The binder covers a largely helical surface of an Hpt domain-containing protein from Bowmanella. The site includes a short loop between helices and mixes charged side chains with serines, tyrosines and hydrophobic patches. The binder is an antibody Fv of 233 residues. All structures and binding outcomes here are computational predictions, and none has been measured experimentally.

Target sequence: MAIDLSKLSRHVGDISSEDEQDLLSTFHSGLILRHQDVVNAVKQRDWQRLKTLTHSLKSSSLYYGAKQLHLCCEQGEQLAGARQLDLDVIQDWLVSFTKHSQAAQHALAEALAQLEAGHDRT

Starting design: VH: EVKLVESGGGLVQPGGSLKLSCATSGFTFSKDYMYWVRQNSEKRLEWVAFITSRGDKTFYADIVKGRFTISRDNAKNTLYLQMSRLKSEDTAMYYCTRRRFGFDPDRPSGFAFKDWGQGTLVTVSA VL: DIQMTQTTSSLSASLGDRVTISCRASQDIDEFLNWYQQKPDGTVKLLIFYADFLQSGVPSRFSGSGSGTDYSLTISNLEQEDIATYFCQQQDNNKYTFGGGTKLEIL

In silico complex, binder last:
Amino acid sequence: MAIDLSKLSRHVGDISSEDEQDLLSTFHSGLILRHQDVVNAVKQRDWQRLKTLTHSLKSSSLYYGAKQLHLCCEQGEQLAGARQLDLDVIQDWLVSFTKHSQAAQHALAEALAQLEAGHDRT
Amino acid sequence: EVKLVESGGGLVQPGGSLKLSCATSGFTFSKDYMYWVRQNSEKRLEWVAFITSRGDKTFYADIVKGRFTISRDNAKNTLYLQMSRLKSEDTAMYYCTRRRFGFDPDRPSGFAFKDWGQGTLVTVSA
Amino acid sequence: DIQMTQTTSSLSASLGDRVTISCRASQDIDEFLNWYQQKPDGTVKLLIFYADFLQSGVPSRFSGSGSGTDYSLTISNLEQEDIATYFCQQQDNNKYTFGGGTKLEIL
């Protein structure tokens, strides 16, 4: 499961429907942007930026129940902080990161579509 | 530099009323959920109330429900707590605090109480 | 309702020491546990969120750990400015429950 929104519900609790849509929309838009930032950091071999990006995504992915993306970001943070960086290992990691990030993006888009349909019924 | 400044505390008799204010600056007040948290004489912290960013929903701890009203003025960047029918158990330092509702991929602070004011003391004594 | 217990209400240590402050939840809170520092003047500051993430501007000598029901805050290399009371807090389903606090004094 790419995301588990029951985790989000546990943390934010009672909120307006508009704020729920805003949280999901903001994470969806933010993840798209941060995905591109991760790709650019790897291309530029900016390992400190990669470490910062993956550290941030590690936290936010947990709040939205994106367990696989979270584990991937944890691994990426460790790789970016290693004394000896193997570019082949980083590239393999980027393939895995891309898979999980795209899966989470798709799931967020579907959840937003469902919330908008339910919101319109009221 | 985020600032939250509470005011309006004081000494009141049981059954009395007070209105607390929290003046804010240094952040986008209209995007944050705002909270009142109090600390009693035994140093126990407890949540009192919160209000959504647009002010359209309010939530209260059971022990204050029906007596306290939280409100906000987003044009003035100010949070309020109207307290009525005060009891000795309401004696506490009242803190204003904020919780950001919004994803920031560069600054993940979670949904914790990110910034706190200095507090304003409310004493309810016969 | 979830109760948060800090069994040690007061703790004394020396400058340069490493101390650990414990916090226990009455049920599994899935690491949604925050730590706050309250200075003697009453000023409150967020230290740690989500069990082990350090808030921006907090010195790296502070760290958090734990899972399930058992959590801890570790302060390494104690400094005079660390004299404070430390509170844990959980936030599951709008239940913002605080521990009773642990007052840290430096000998």

Binder residues carry the prefix H: for the heavy chain or L: for the light chain, and target residues have no prefix. Numbering is sequential along each chain. Each mutant is made from, and compared with, the best design so far.

H:T52S ranks about level with the starting design and is not kept. In CDR-H2, H:Thr52 only grazes Asp19, and the smaller serine has no lasting contact with the target. Some hydrophobic contacts from CDR-H3 disappear while L:Asn93 meets Arg10, with little net effect.

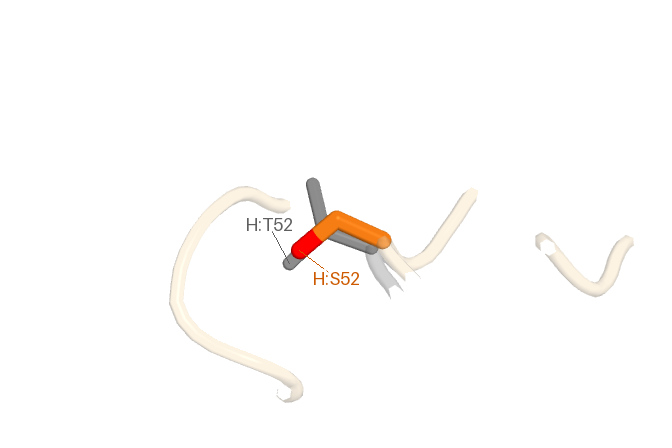
H:T52S, with the old binder laid onto the new pose, the old side chain gray and the new one orange; target residues, blue in close-ups, are too distant to be drawn. The close-ups each come from a single predicted structure, whose polar contacts are dashed; the description keeps to bonds found in a majority of the models.

Combining H:S53Y with L:F53Y also leaves the ranking essentially unchanged, so the starting design stays. In CDR-H2, a serine that hardly reaches Asp19 becomes a tyrosine that lies against Asp19 and hydrogen-bonds to Asp22. In CDR-L2, the ring keeps Lys58 and Ser59 but trades His55 for Leu62. H:Arg54 gains a salt bridge to Asp22, but H:Asp56 approaches the like-charged Asp19, which may offset the gains.

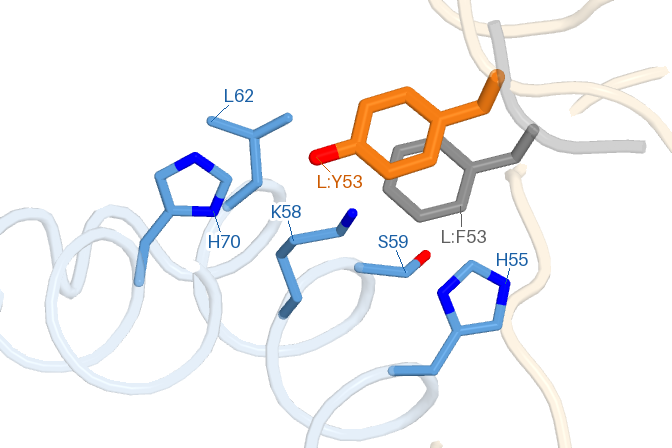
L:F53Y with target residues His55, Lys58, Ser59 and Leu62.

The mutant carrying H:Y33I, L:F32Y and L:Q91H ranks higher, and all three mutations are carried forward. In CDR-H1, isoleucine keeps the tyrosine's packing against Ile15 and Asp19 but gives up the hydrogen bond to Asp19. In CDR-L1, L:Tyr32 retains His11 and Tyr63, adds Leu62, and hydrogen-bonds to the backbone of Ser59 and Tyr63. In CDR-L3, L:His91 makes a backbone hydrogen bond to His11, which the glutamine only skirted.

The pose also shifts, giving CDR-H2 new contacts with Asp14, Ile15 and Asp19 while H:Phe101 leaves Val12, Ile15 and Leu23. The benefit may come from this reseating as a whole and cannot be assigned to one mutation.

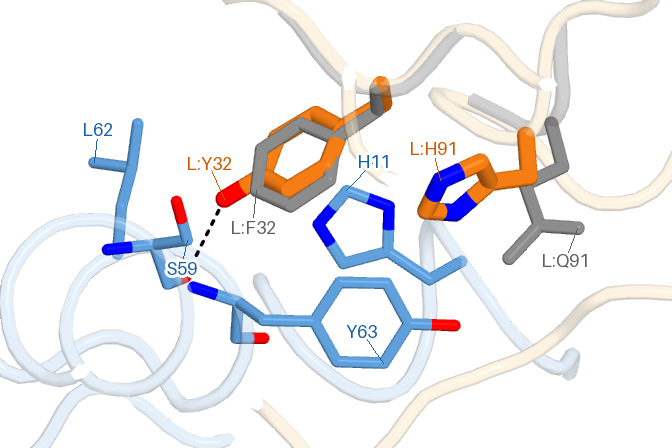
L:F32Y and L:Q91H with target residues His11, Ser59, Leu62 and Tyr63, the old binder laid onto the new pose.

L:D30F is expected neither to help nor to hurt, and it is set aside. The CDR-L1 aspartate lies at the edge of Leu62, and phenylalanine finds no stable partner, so the added hydrophobic surface appears to go unused.

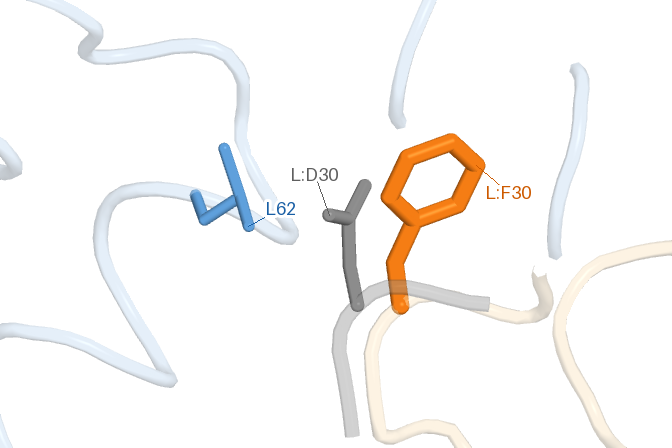
L:D30F beside target residue Leu62.

Together, H:F50Y, H:P105R and L:F53Y are expected to reduce affinity and are dropped. In CDR-H2, H:Tyr50 replaces faint contacts with a hydrogen bond to the Asp14 backbone, while H:Lys57 loses its own bond there. L:Tyr53 adds hydrogen bonds to His55 and Ser56. In CDR-H3, the proline rested against Arg34, whereas arginine forms a salt bridge with Asp37 but sits close to Arg49. Charge repulsion or the loss of proline's rigidity could outweigh the new bonds.

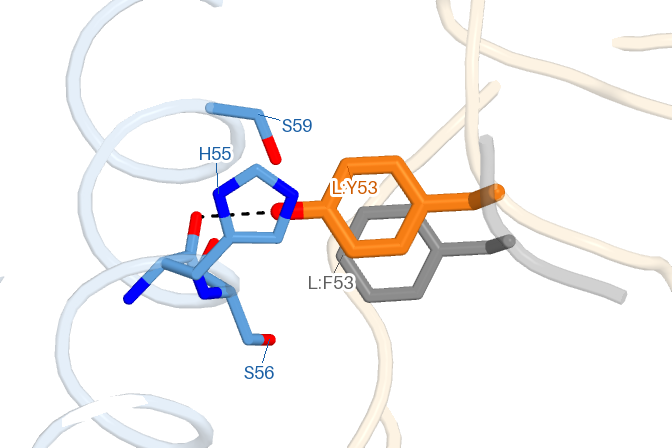
L:F53Y with target residues His55, Ser56 and Ser59.

H:P108L scores on a par with the best design so far, and the proline stays. This CDR-H3 residue fits against Ser56, Ser59 and Ser60, which leucine only brushes. New hydrophobic contacts from H:Phe101 and H:Phe103 may compensate for the looser fit.

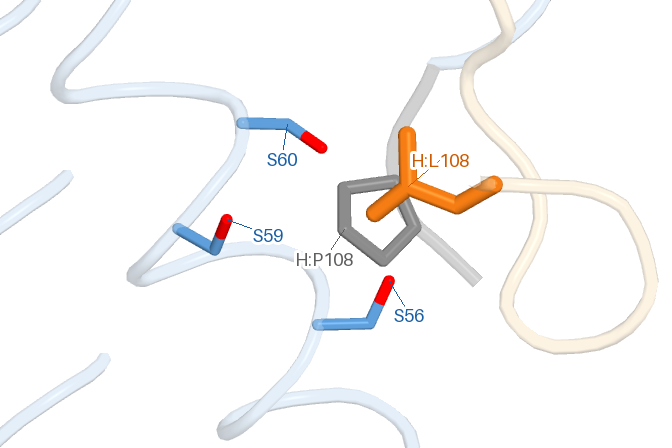
H:P108L with target residues Ser56, Ser59 and Ser60.

With H:K57Y and L:F53Y, the design ranks far lower, and neither is kept. Beforehand, H:Lys57 in CDR-H2 hydrogen-bonds to the Asp14 backbone and lies along Ile15 and Ser16, while L:Phe53 covers His55 and Ser56. The mutant cannot be placed reliably on the target, so its contacts are unknown. Since L:F53Y was tolerated in an earlier pair, losing the lysine is the likelier cause.

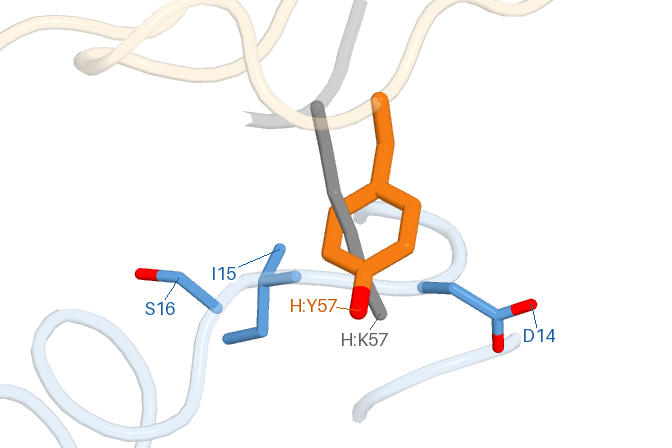
H:K57Y with target residues Asp14, Ile15 and Ser16.

H:S109Y paired with the reversion L:Y32F is expected to enhance affinity, and both are carried forward. The CDR-H3 serine scarcely reaches Ser60 and Tyr64, whereas tyrosine extends to Thr26 and Phe27 and hydrogen-bonds to the Thr26 backbone. L:Phe32 loses the hydroxyl's hydrogen bonds but stays against His11, Leu62 and Tyr63, and H:Phe111 gains a backbone hydrogen bond to Tyr63. Better filling of the space beside Thr26 is a plausible explanation, though the two mutations are not separated.

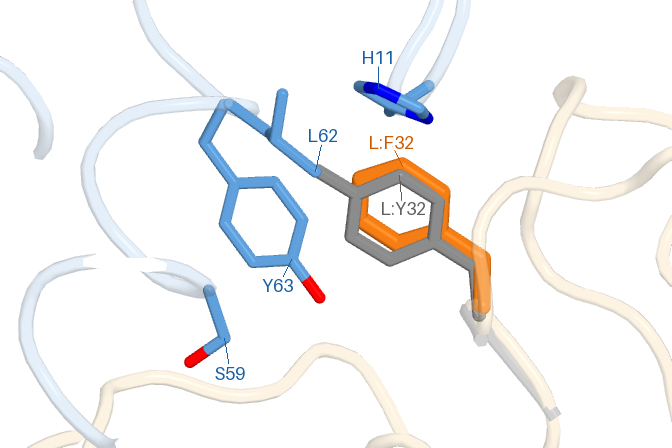
L:Y32F with target residues His11, Ser59, Leu62 and Tyr63.

On its own, H:Y109H scores above the best design so far and is adopted. Histidine stays against Thr26 but gives up Phe27 and the bond to the Thr26 backbone. It instead contacts and hydrogen-bonds to Tyr64 and makes a backbone hydrogen bond to Ser60. Elsewhere, L:Tyr50 gains a bond to the Ser59 backbone and H:Phe111 largely disengages. The smaller polar ring seems better matched to this hydroxyl-lined part of the target.

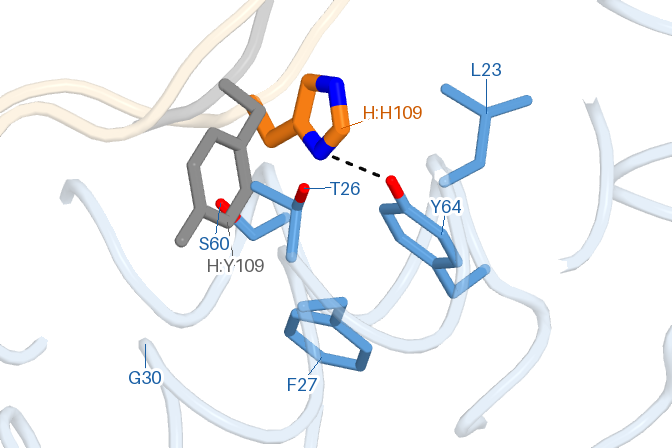
H:Y109H with target residues including Thr26, Phe27, Ser60 and Tyr64.

The combination of H:F111M and L:D52N is expected to hurt and is discarded. In CDR-H3, methionine has as little contact with Tyr63 as phenylalanine had, and in CDR-L2, asparagine preserves the aspartate's hydrogen bond to His55. These local contacts do not explain the result. Losses elsewhere may contribute, including H:Pro108 against Ser60 and the bond from L:Tyr50 to Ser59.

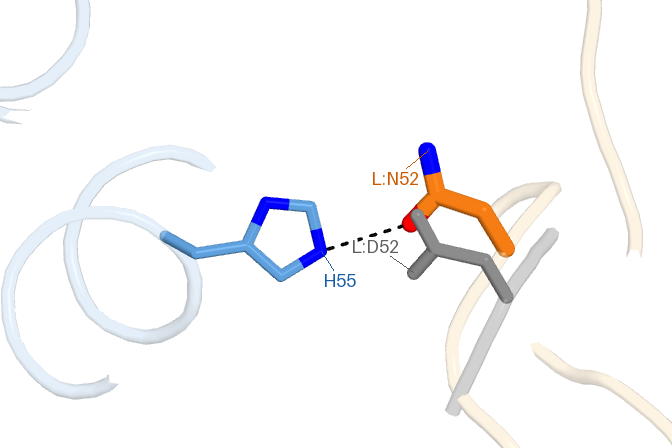
L:D52N beside target residue His55.

A mutant with L:F32Y and L:D92H ranks lower and is not retained. The tyrosine keeps the ring's contacts and adds a hydrogen bond to the Tyr63 backbone. In CDR-L3, histidine keeps the backbone hydrogen bond to His11 but loses the aspartate's salt bridge and backbone bond to Arg10. L:Asn93 also parts from Arg10, suggesting that the negative charge helps hold this arginine against the loop.

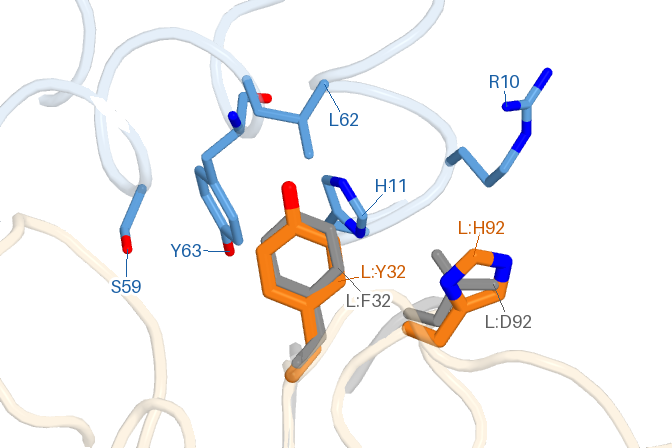
L:F32Y and L:D92H with target residues Arg10, His11, Ser59, Leu62 and Tyr63.

Introducing H:D56R, L:D52N and L:N94G gives a mutant that scores far below the best design so far, which stays in place. In CDR-H2, arginine replaces a marginal contact with Ser16 by a salt bridge to Glu18. However, L:Asn52 loses the bond to His55 this time. In CDR-L3, L:Asn94 made a backbone-to-backbone hydrogen bond with Arg10 and lay against Val12 and Gly13, whereas glycine only skims this stretch. Its flexibility and lack of a side chain may loosen the loop, although the blame could be shared.

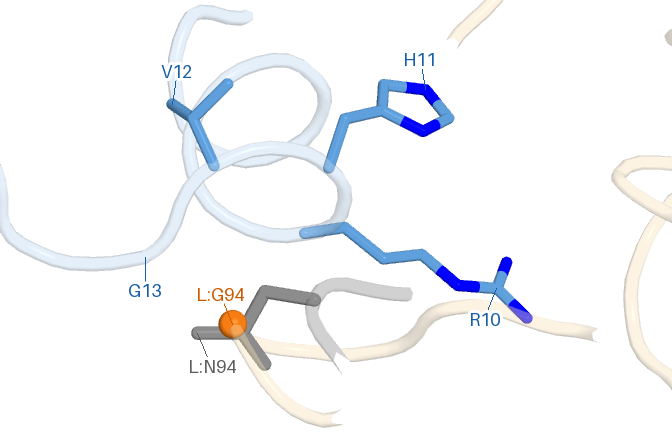
L:N94G with target residues Arg10, His11, Val12 and Gly13.

H:F103M with L:Y96A is expected to reduce affinity sharply, and both are rejected. In CDR-H3, methionine keeps the phenylalanine's contact with Gly30 but exchanges Arg34 for Phe27. In CDR-L3, alanine cannot supply the tyrosine's hydrogen bond to the His11 backbone. H:Ile33 also loses Ile15 and Asp19, so removing the two aromatic rings appears to unsettle the wider interface.

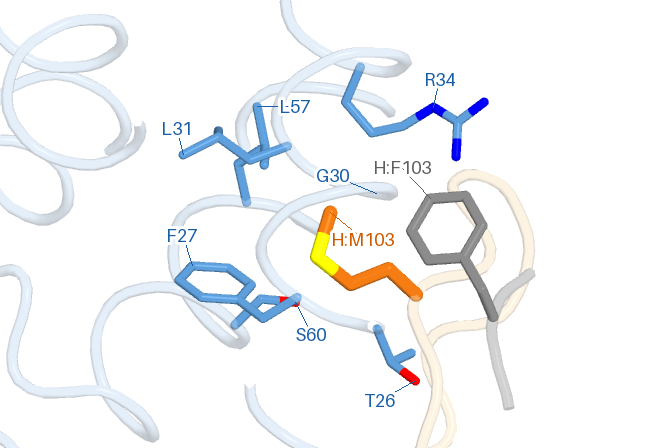
H:F103M with target residues including Phe27, Gly30, Arg34 and Ser60.

L:F53Y alone makes no appreciable difference to the ranking, and phenylalanine is retained. The old ring rests on His55 and Ser56, while tyrosine hydrogen-bonds to His55 and the Ser56 backbone. These bonds may do little more than replace bonds to water. The result suggests that the accompanying mutations drove the earlier declines involving L:F53Y, although the background differed.

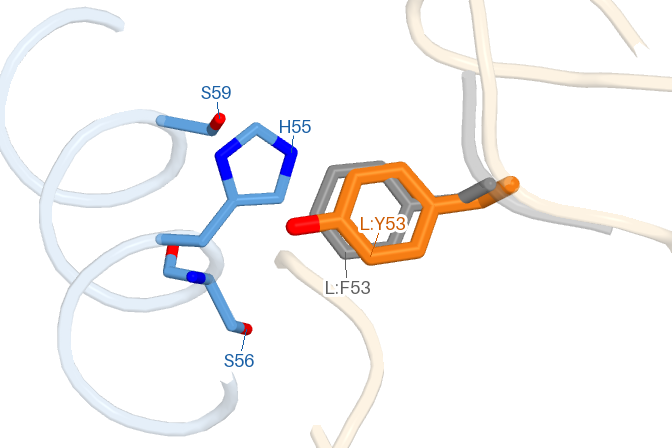
L:F53Y with target residues His55, Ser56 and Ser59.

The triple mutant H:H109S, H:F111L and L:F32Y ranks much lower and is not taken up. Serine loses the histidine's contacts with Thr26, Ser60 and Tyr64. Leucine engages Val12 and Tyr63 more closely than phenylalanine did, and L:Tyr32 bonds to the backbone of Leu62 and Tyr63. Given the earlier gains at H:109, losing the histidine is probably a major cost, though it is not isolated here.

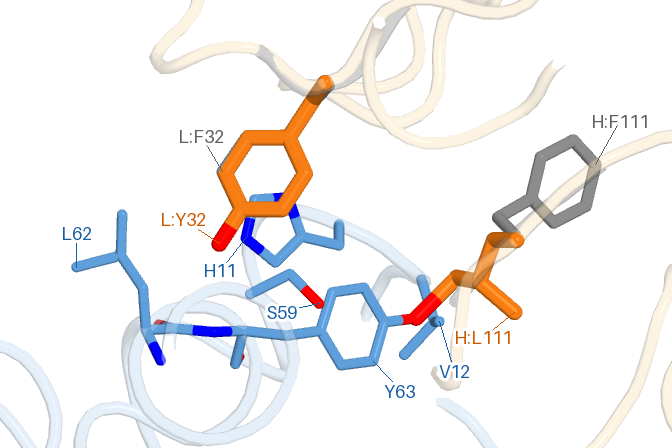
L:F32Y and H:F111L with target residues His11, Val12, Ser59, Leu62 and Tyr63.

The best design overall is the one obtained with H:Y109H. It differs from the start by H:Y33I, H:S109H and L:Q91H, ranks far higher, and has a confidently predicted interface.

Final design: VH: EVKLVESGGGLVQPGGSLKLSCATSGFTFSKDIMYWVRQNSEKRLEWVAFITSRGDKTFYADIVKGRFTISRDNAKNTLYLQMSRLKSEDTAMYYCTRRRFGFDPDRPHGFAFKDWGQGTLVTVSA VL: DIQMTQTTSSLSASLGDRVTISCRASQDIDEFLNWYQQKPDGTVKLLIFYADFLQSGVPSRFSGSGSGTDYSLTISNLEQEDIATYFCQQHDNNKYTFGGGTKLEIL

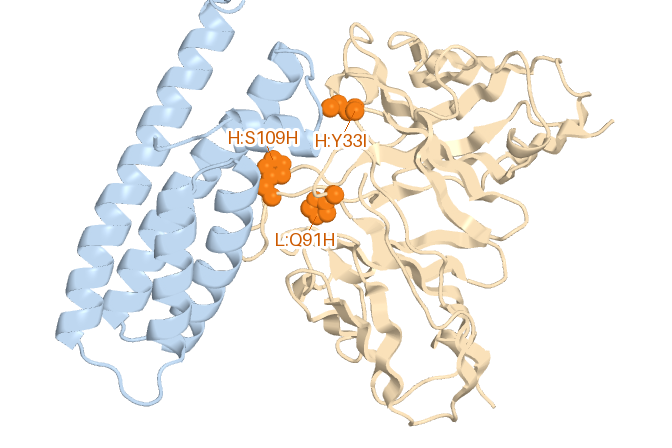
The whole final complex, with the target pale blue, the binder pale orange and the side chains that differ from the start as orange spheres.

Against this target, the predictions favor a binder that holds the stretch from Arg10 to Asp19 while laying CDR-H3 across the neighboring helices. The clearest preference is for histidine at H:109, a compact polar ring that reaches Thr26, Ser60 and Tyr64. Evidence from combined mutations supports an acidic L:Asp92 facing Arg10, L:Asn94 and L:Tyr96 bonding to the nearby backbone, and H:Lys57 beside Asp14. It also supports an aromatic H:Phe103 and a rigid H:Pro105 at Arg34. H:Ile33 and L:His91 are favored as part of a group, and phenylalanine suffices at L:32 against His11, Leu62 and Tyr63.

The predictions argue against trimming the contact residues at H:109, L:94 and L:96 to small side chains, removing the charge that faces Arg10, or placing a positive charge near Arg49. Extra bulk at L:30 or H:108 and an added hydroxyl at L:53 bring no expected benefit.